# Fitting an antibody Fv to the chaperone modulator CbpM

How can a binder cover a surface where acidic side chains lie among hydrophobic ones? Burying nonpolar groups is usually favorable, but a carboxylate stripped of water needs a new partner. This site on the chaperone modulator CbpM, from Alteromonadales, poses that problem across its helices and loops.

Target sequence: MSETLLIISFEELCHIEQLSKDMIIEVIDYGIAEPVSGDNTRNWVFDTNSVRWVKKAITLYSQLELDWIAVAMIVELLKQKEKLTEENENLQRRLMRF

Starting Fv: VH: QVQLQESGPGLVKPSETLSLTCTVSGFPLKFYSLHWVRQAPGKGLEWLGVIFAKGATSYNTPFTSRLTISVDTSKNQFSLKLSSVTAADTAVYYCARAGHSAFDHWGQGTLVTVSS VL: EIVLTQSPDFQSVTPKEKVTITCRASQSVSKYLHWYQQKPDQSPKLLIKHASTLESGIPSRFSGSGSGTDFTLTINSLEAEDAATYYCQQSGDYPLTFGQGTKLEIK

All structures and binding outcomes here are computational estimates, not measurements. Numbering is sequential along each chain. Binder residues carry VH or VL, and all others belong to CbpM. Each mutant is made from and compared with the running best, initially the starting Fv.

## 1. VH K54F

What happens when phenylalanine replaces this CDR-H2 lysine?

VH K54F is expected to be a weaker binder. A flexible cation becomes an aromatic ring, but neither complex is modelled reliably enough for contacts to explain the result.

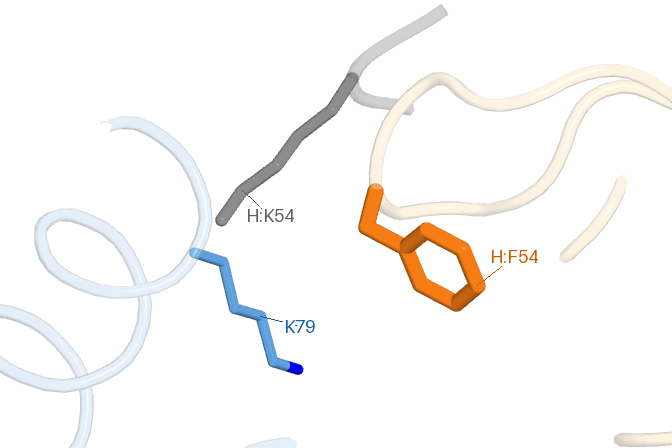
VH K54F near target K79, with the old binder laid onto the new pose (old side chain gray, new orange, target residues blue). Each close-up shows one of several predicted models, with close polar atoms joined by dashes; the description keeps to bonds found in a majority of the models.

## 2. VH G55L

How does leucine fare at the next CDR-H2 position?

VH G55L is also expected to be a weaker binder. Leucine may restrict a turn that glycine allows, though neither Fv has a dependable placement on CbpM.

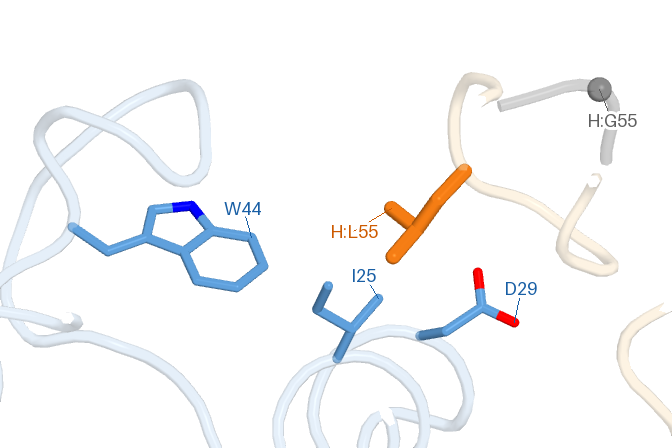
VH G55L with target I25, D29 and W44, the old binder laid onto the new pose.

## 3. VH A98K

What does lysine do in place of this CDR-H3 alanine?

VH A98K is expected to be a far stronger binder and becomes the running best. The previously uncertain complex now has a credible arrangement, in which the lysine lies against D29 and forms a salt bridge with it. Pairing that carboxylate plausibly anchors the Fv.

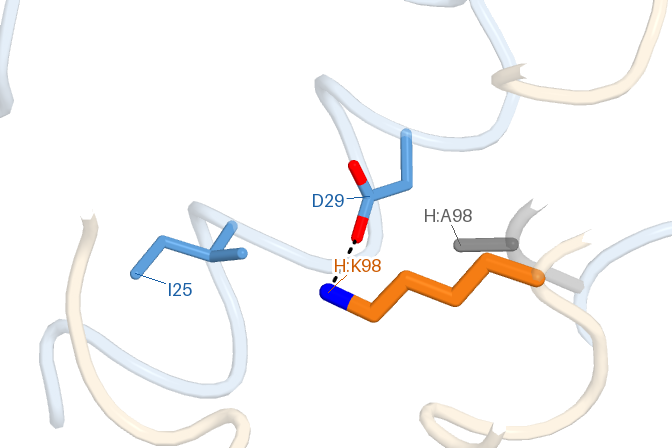
VH A98K with target I25 and D29.

## 4. VL Y94R

What does arginine do in place of this CDR-L3 tyrosine?

VL Y94R is expected to be a far weaker binder. The tyrosine rests against I25 and W44 and hydrogen-bonds to D29, whereas the mutant cannot be placed reliably. Even near an acid, positive charge seems a poor substitute for a ring that combines packing with a polar tip.

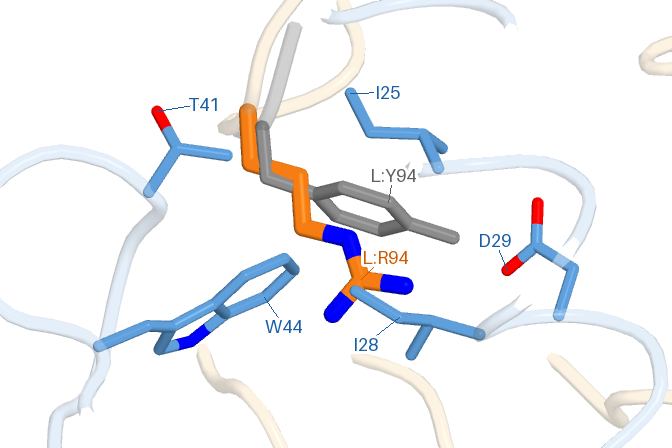
VL Y94R laid onto the earlier design's pose, with target I25, I28, D29, T41 and W44.

## 5. VH Y32W

Does a larger ring in CDR-H1 matter?

VH Y32W is expected to bind about as well, so the running best keeps tyrosine. Both residues contact Y30 and I69, suggesting that either ring covers this patch adequately.

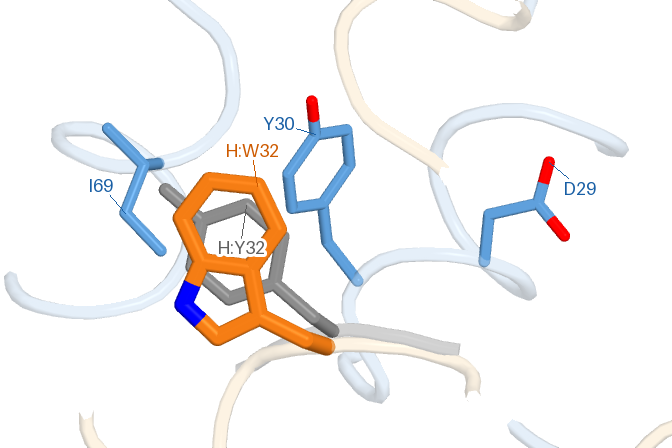
VH Y32W with target D29, Y30 and I69.

## 6. VH A56M

What follows from lengthening this CDR-H2 side chain?

VH A56M is expected to be a comparable binder and is not kept. Alanine touches E34 and P35, with a backbone hydrogen bond to E34; methionine touches P35 and W44. VH F52 and VH A53 also lose E34, and VH F31 loses I69. The new nonpolar contact may offset these losses.

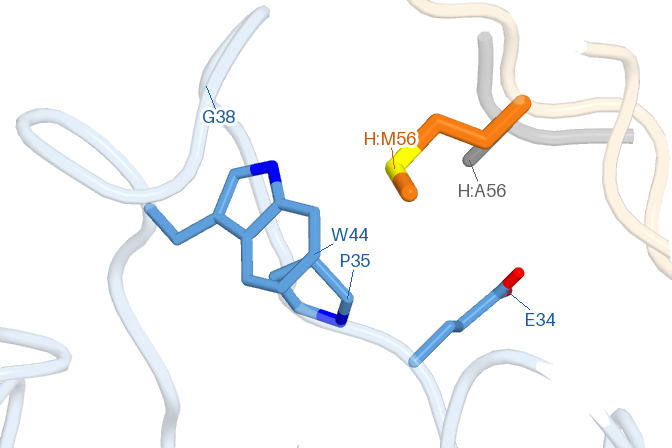
VH A56M with target E34, P35, G38 and W44.

## 7. VH F52P

How does proline compare with phenylalanine in CDR-H2?

A weaker binder is expected from VH F52P. Phenylalanine spans I28, D29, E34 and W44, while proline reaches only D29. Neighbors gain contacts with D29, Y30 and G31, but CDR-H1 loses packing against Y30, I69 and E76. The ring's broad coverage appears hard to replace.

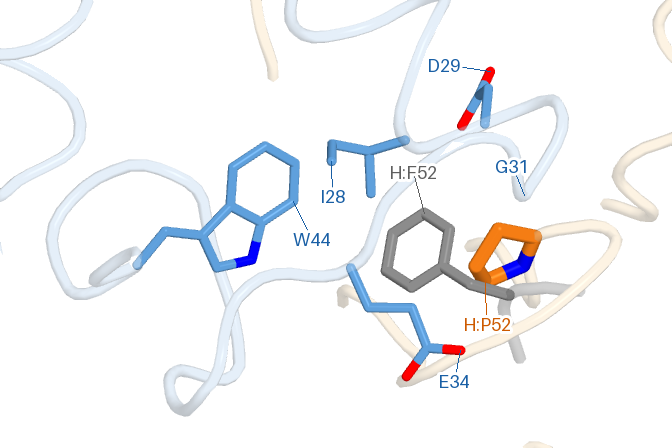
VH F52P with target I28, D29, G31, E34 and W44.

## 8. VH K54Y

What is the effect of tyrosine at this CDR-H2 position?

VH K54Y is expected to be a weaker binder. Lysine, although near the like-charged K79, hydrogen-bonds to the G31 backbone and, through its own backbone, to E34. Tyrosine lies against I28, E34 and P35 without those bonds, and VH A53 and VH G55 lose their backbone bonds to E34 too. The ring probably disturbs the loop's hold on that carboxylate.

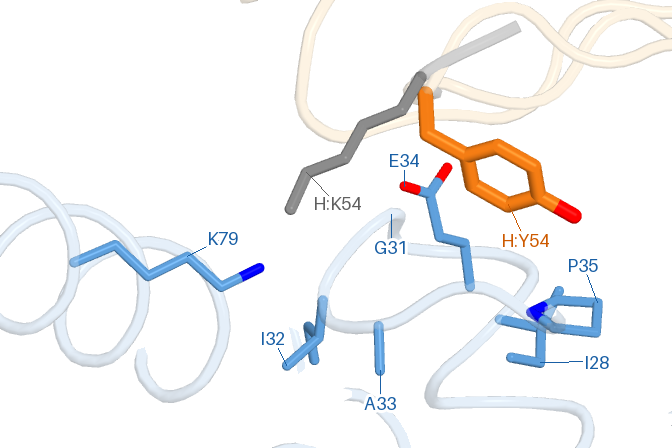
VH K54Y with target I28, G31, I32, A33, E34, P35 and K79.

## 9. VH S33D

What if this CDR-H1 serine becomes aspartate?

With VH S33D, the Fv is expected to be a much weaker binder. Serine sits against D29, hydrogen-bonding through both backbone and side chain. The mutant has no trustworthy pose, but repulsion between adjacent carboxylates is a likely cause.

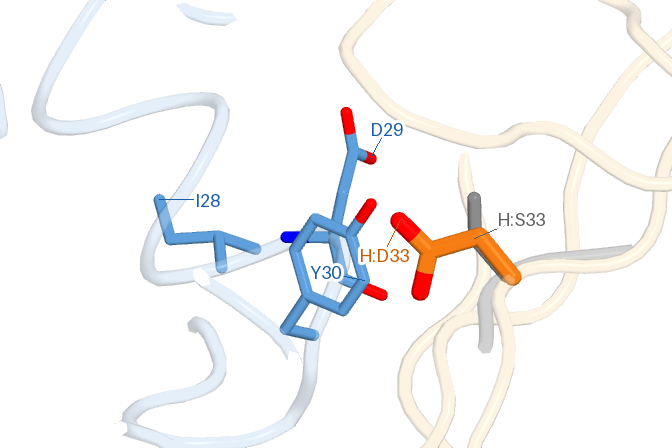
VH S33D laid onto the earlier design's pose, with target I28, D29 and Y30.

## 10. VH A53I

How does a branched side chain fare here in CDR-H2?

VH A53I is expected to be a weaker binder. Alanine's backbone bonds to E34, whereas isoleucine makes no lasting target contact. CDR-H1 also loses packing against D29, Y30 and I69, so the bulk may displace both loops.

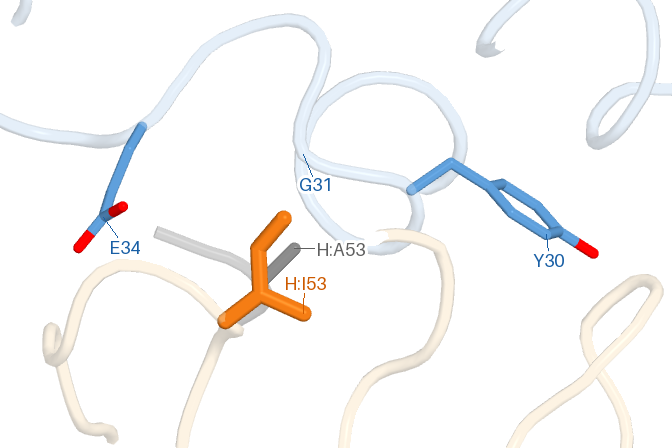
VH A53I with target Y30, G31 and E34.

## 11. VH K54E

What does reversing this CDR-H2 charge do?

The expectation for VH K54E is a weaker binder. Glutamate keeps lysine's packing and backbone bond with E34 but lacks the bond to G31, and VH F52 loses touch with E34. Placing an acid beside E34 may cost more than is gained by easing repulsion from K79.

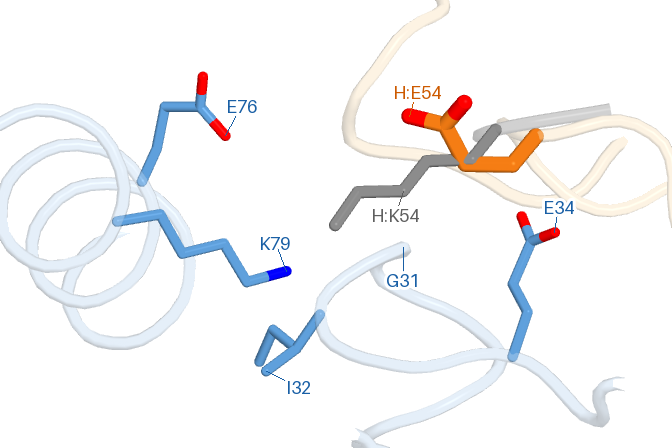
VH K54E with target G31, I32, E34, E76 and K79.

## 12. VH K54P

And what about proline at the same position?

VH K54P is expected to bind similarly and is not carried forward. Proline touches G31 and E34 without lysine's hydrogen bonds, and CDR-H1 loses some packing. The contacts do not explain this tolerance, but positive charge seems dispensable here.

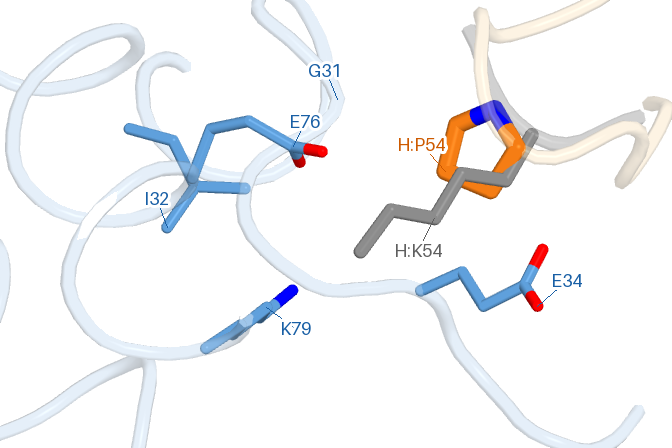
VH K54P with target G31, I32, E34, E76 and K79.

## 13. VH T57N

Does exchanging polar residues in CDR-H2 make a difference?

VH T57N leaves expected binding about the same, and threonine stays. Either residue only grazes G38, which may explain the indifference, although VH G55 and VH A56 lose their backbone bonds to E34.

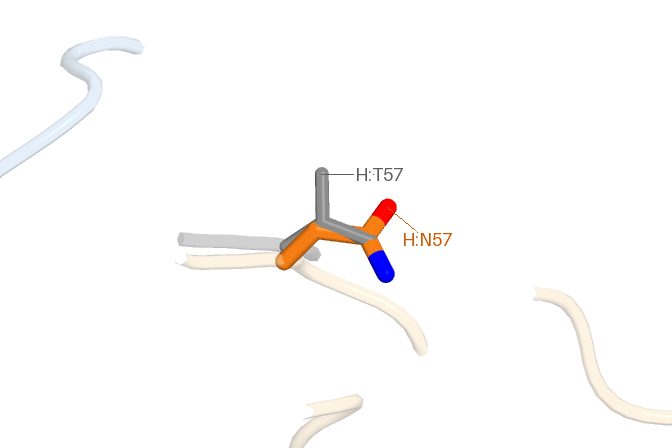
VH T57N, with no target residue close enough to draw.

## 14. VL G92L

How does leucine fare in place of this CDR-L3 glycine?

VL G92L is expected to be a stronger binder, and the mutation joins VH A98K in the running best. Glycine scarcely reaches K21 and I25, while leucine settles against K21 and D22, probably using their nonpolar carbons.

CDR-H2 adjusts too, which may contribute. VH F52 gains P35, and VH S58 leans against D39 while moving its hydrogen bond from the backbone of D39 to that of G38. VH K54 loses both its G31 bond and its proximity to K79.

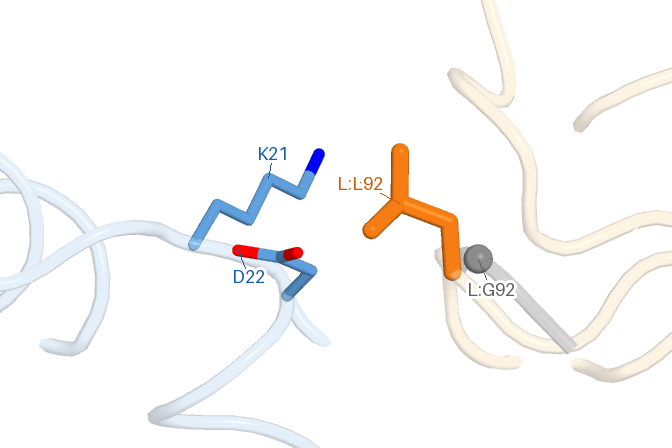
VL G92L with target K21 and D22.

## 15. VH S33I

What if the CDR-H1 serine becomes isoleucine?

VH S33I is expected to be a roughly equal binder, so serine remains. Serine's packing and backbone bond with D29 give way to glancing contacts with I28, D29 and G31. VH Y32 and VH F52 lose some packing, perhaps offset by a new bond from VL S30 to D22. This suggests that aspartate's problem here is its charge more than the missing hydroxyl.

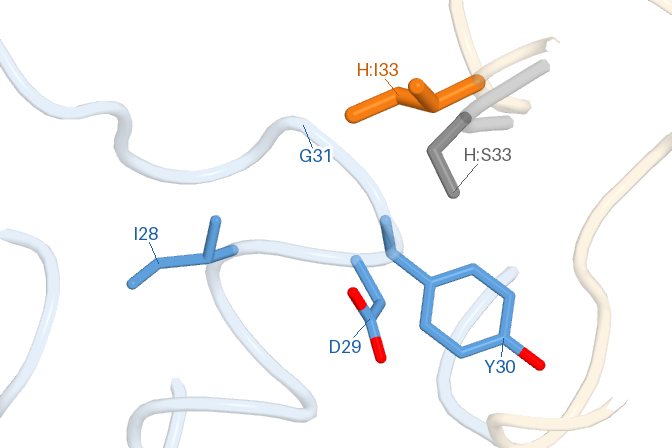
VH S33I with target I28, D29, Y30 and G31.

## 16. VH K54F

How does this CDR-H2 mutation fare with VH A98K and VL G92L present?

Here VH K54F is expected to be a far weaker binder. Lysine's packing and backbone bond with E34 disappear, and phenylalanine touches G31 instead. VH F52 loses E34 and P35, and VH A53 loses its bond to E34. New contacts elsewhere with D39, N40 and T41 apparently cannot compensate. As with tyrosine, the ring seems to pry the loop from E34.

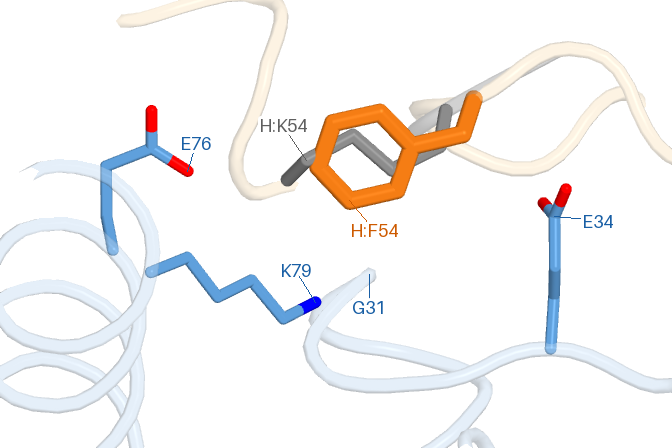
VH K54F with target G31, E34, E76 and K79.

## What CbpM wants from a binder

The best design overall carries VH A98K and VL G92L. It is expected to be a far stronger binder than the start, and its interface is predicted with moderate confidence.

Final Fv: VH: QVQLQESGPGLVKPSETLSLTCTVSGFPLKFYSLHWVRQAPGKGLEWLGVIFAKGATSYNTPFTSRLTISVDTSKNQFSLKLSSVTAADTAVYYCARKGHSAFDHWGQGTLVTVSS VL: EIVLTQSPDFQSVTPKEKVTITCRASQSVSKYLHWYQQKPDQSPKLLIKHASTLESGIPSRFSGSGSGTDFTLTINSLEAEDAATYYCQQSLDYPLTFGQGTKLEIK

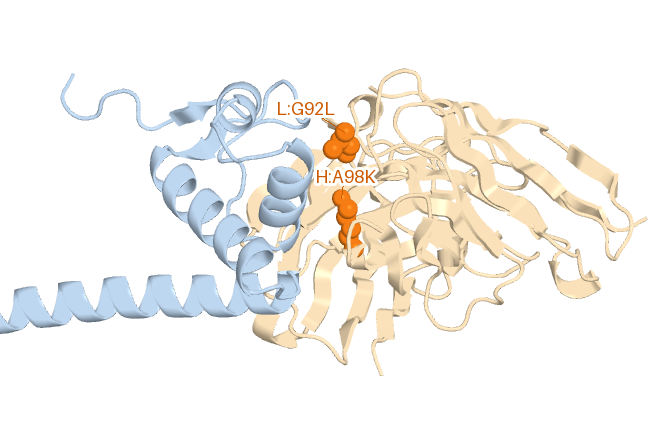
The whole final complex, with CbpM pale blue, the Fv pale orange and the side chains from VH A98K and VL G92L as orange spheres.

The predictions favor well-placed partners for the target's acids: lysine at VH 98 for D29, and the backbone of VH 53 to 56 for E34. Around these they favor phenylalanine at VH 52 against I28 and W44, tyrosine at VL 94 linking I25 and W44 with D29, and leucine at VL 92 against K21 and D22. Tyrosine or tryptophan serves at VH 32, serine or isoleucine at VH 33, and lysine or proline at VH 54.

They disfavor acids at VH 33 and VH 54, aromatic rings at VH 54, bulky branched residues at VH 53 and possibly VH 55, proline at VH 52, and arginine at VL 94.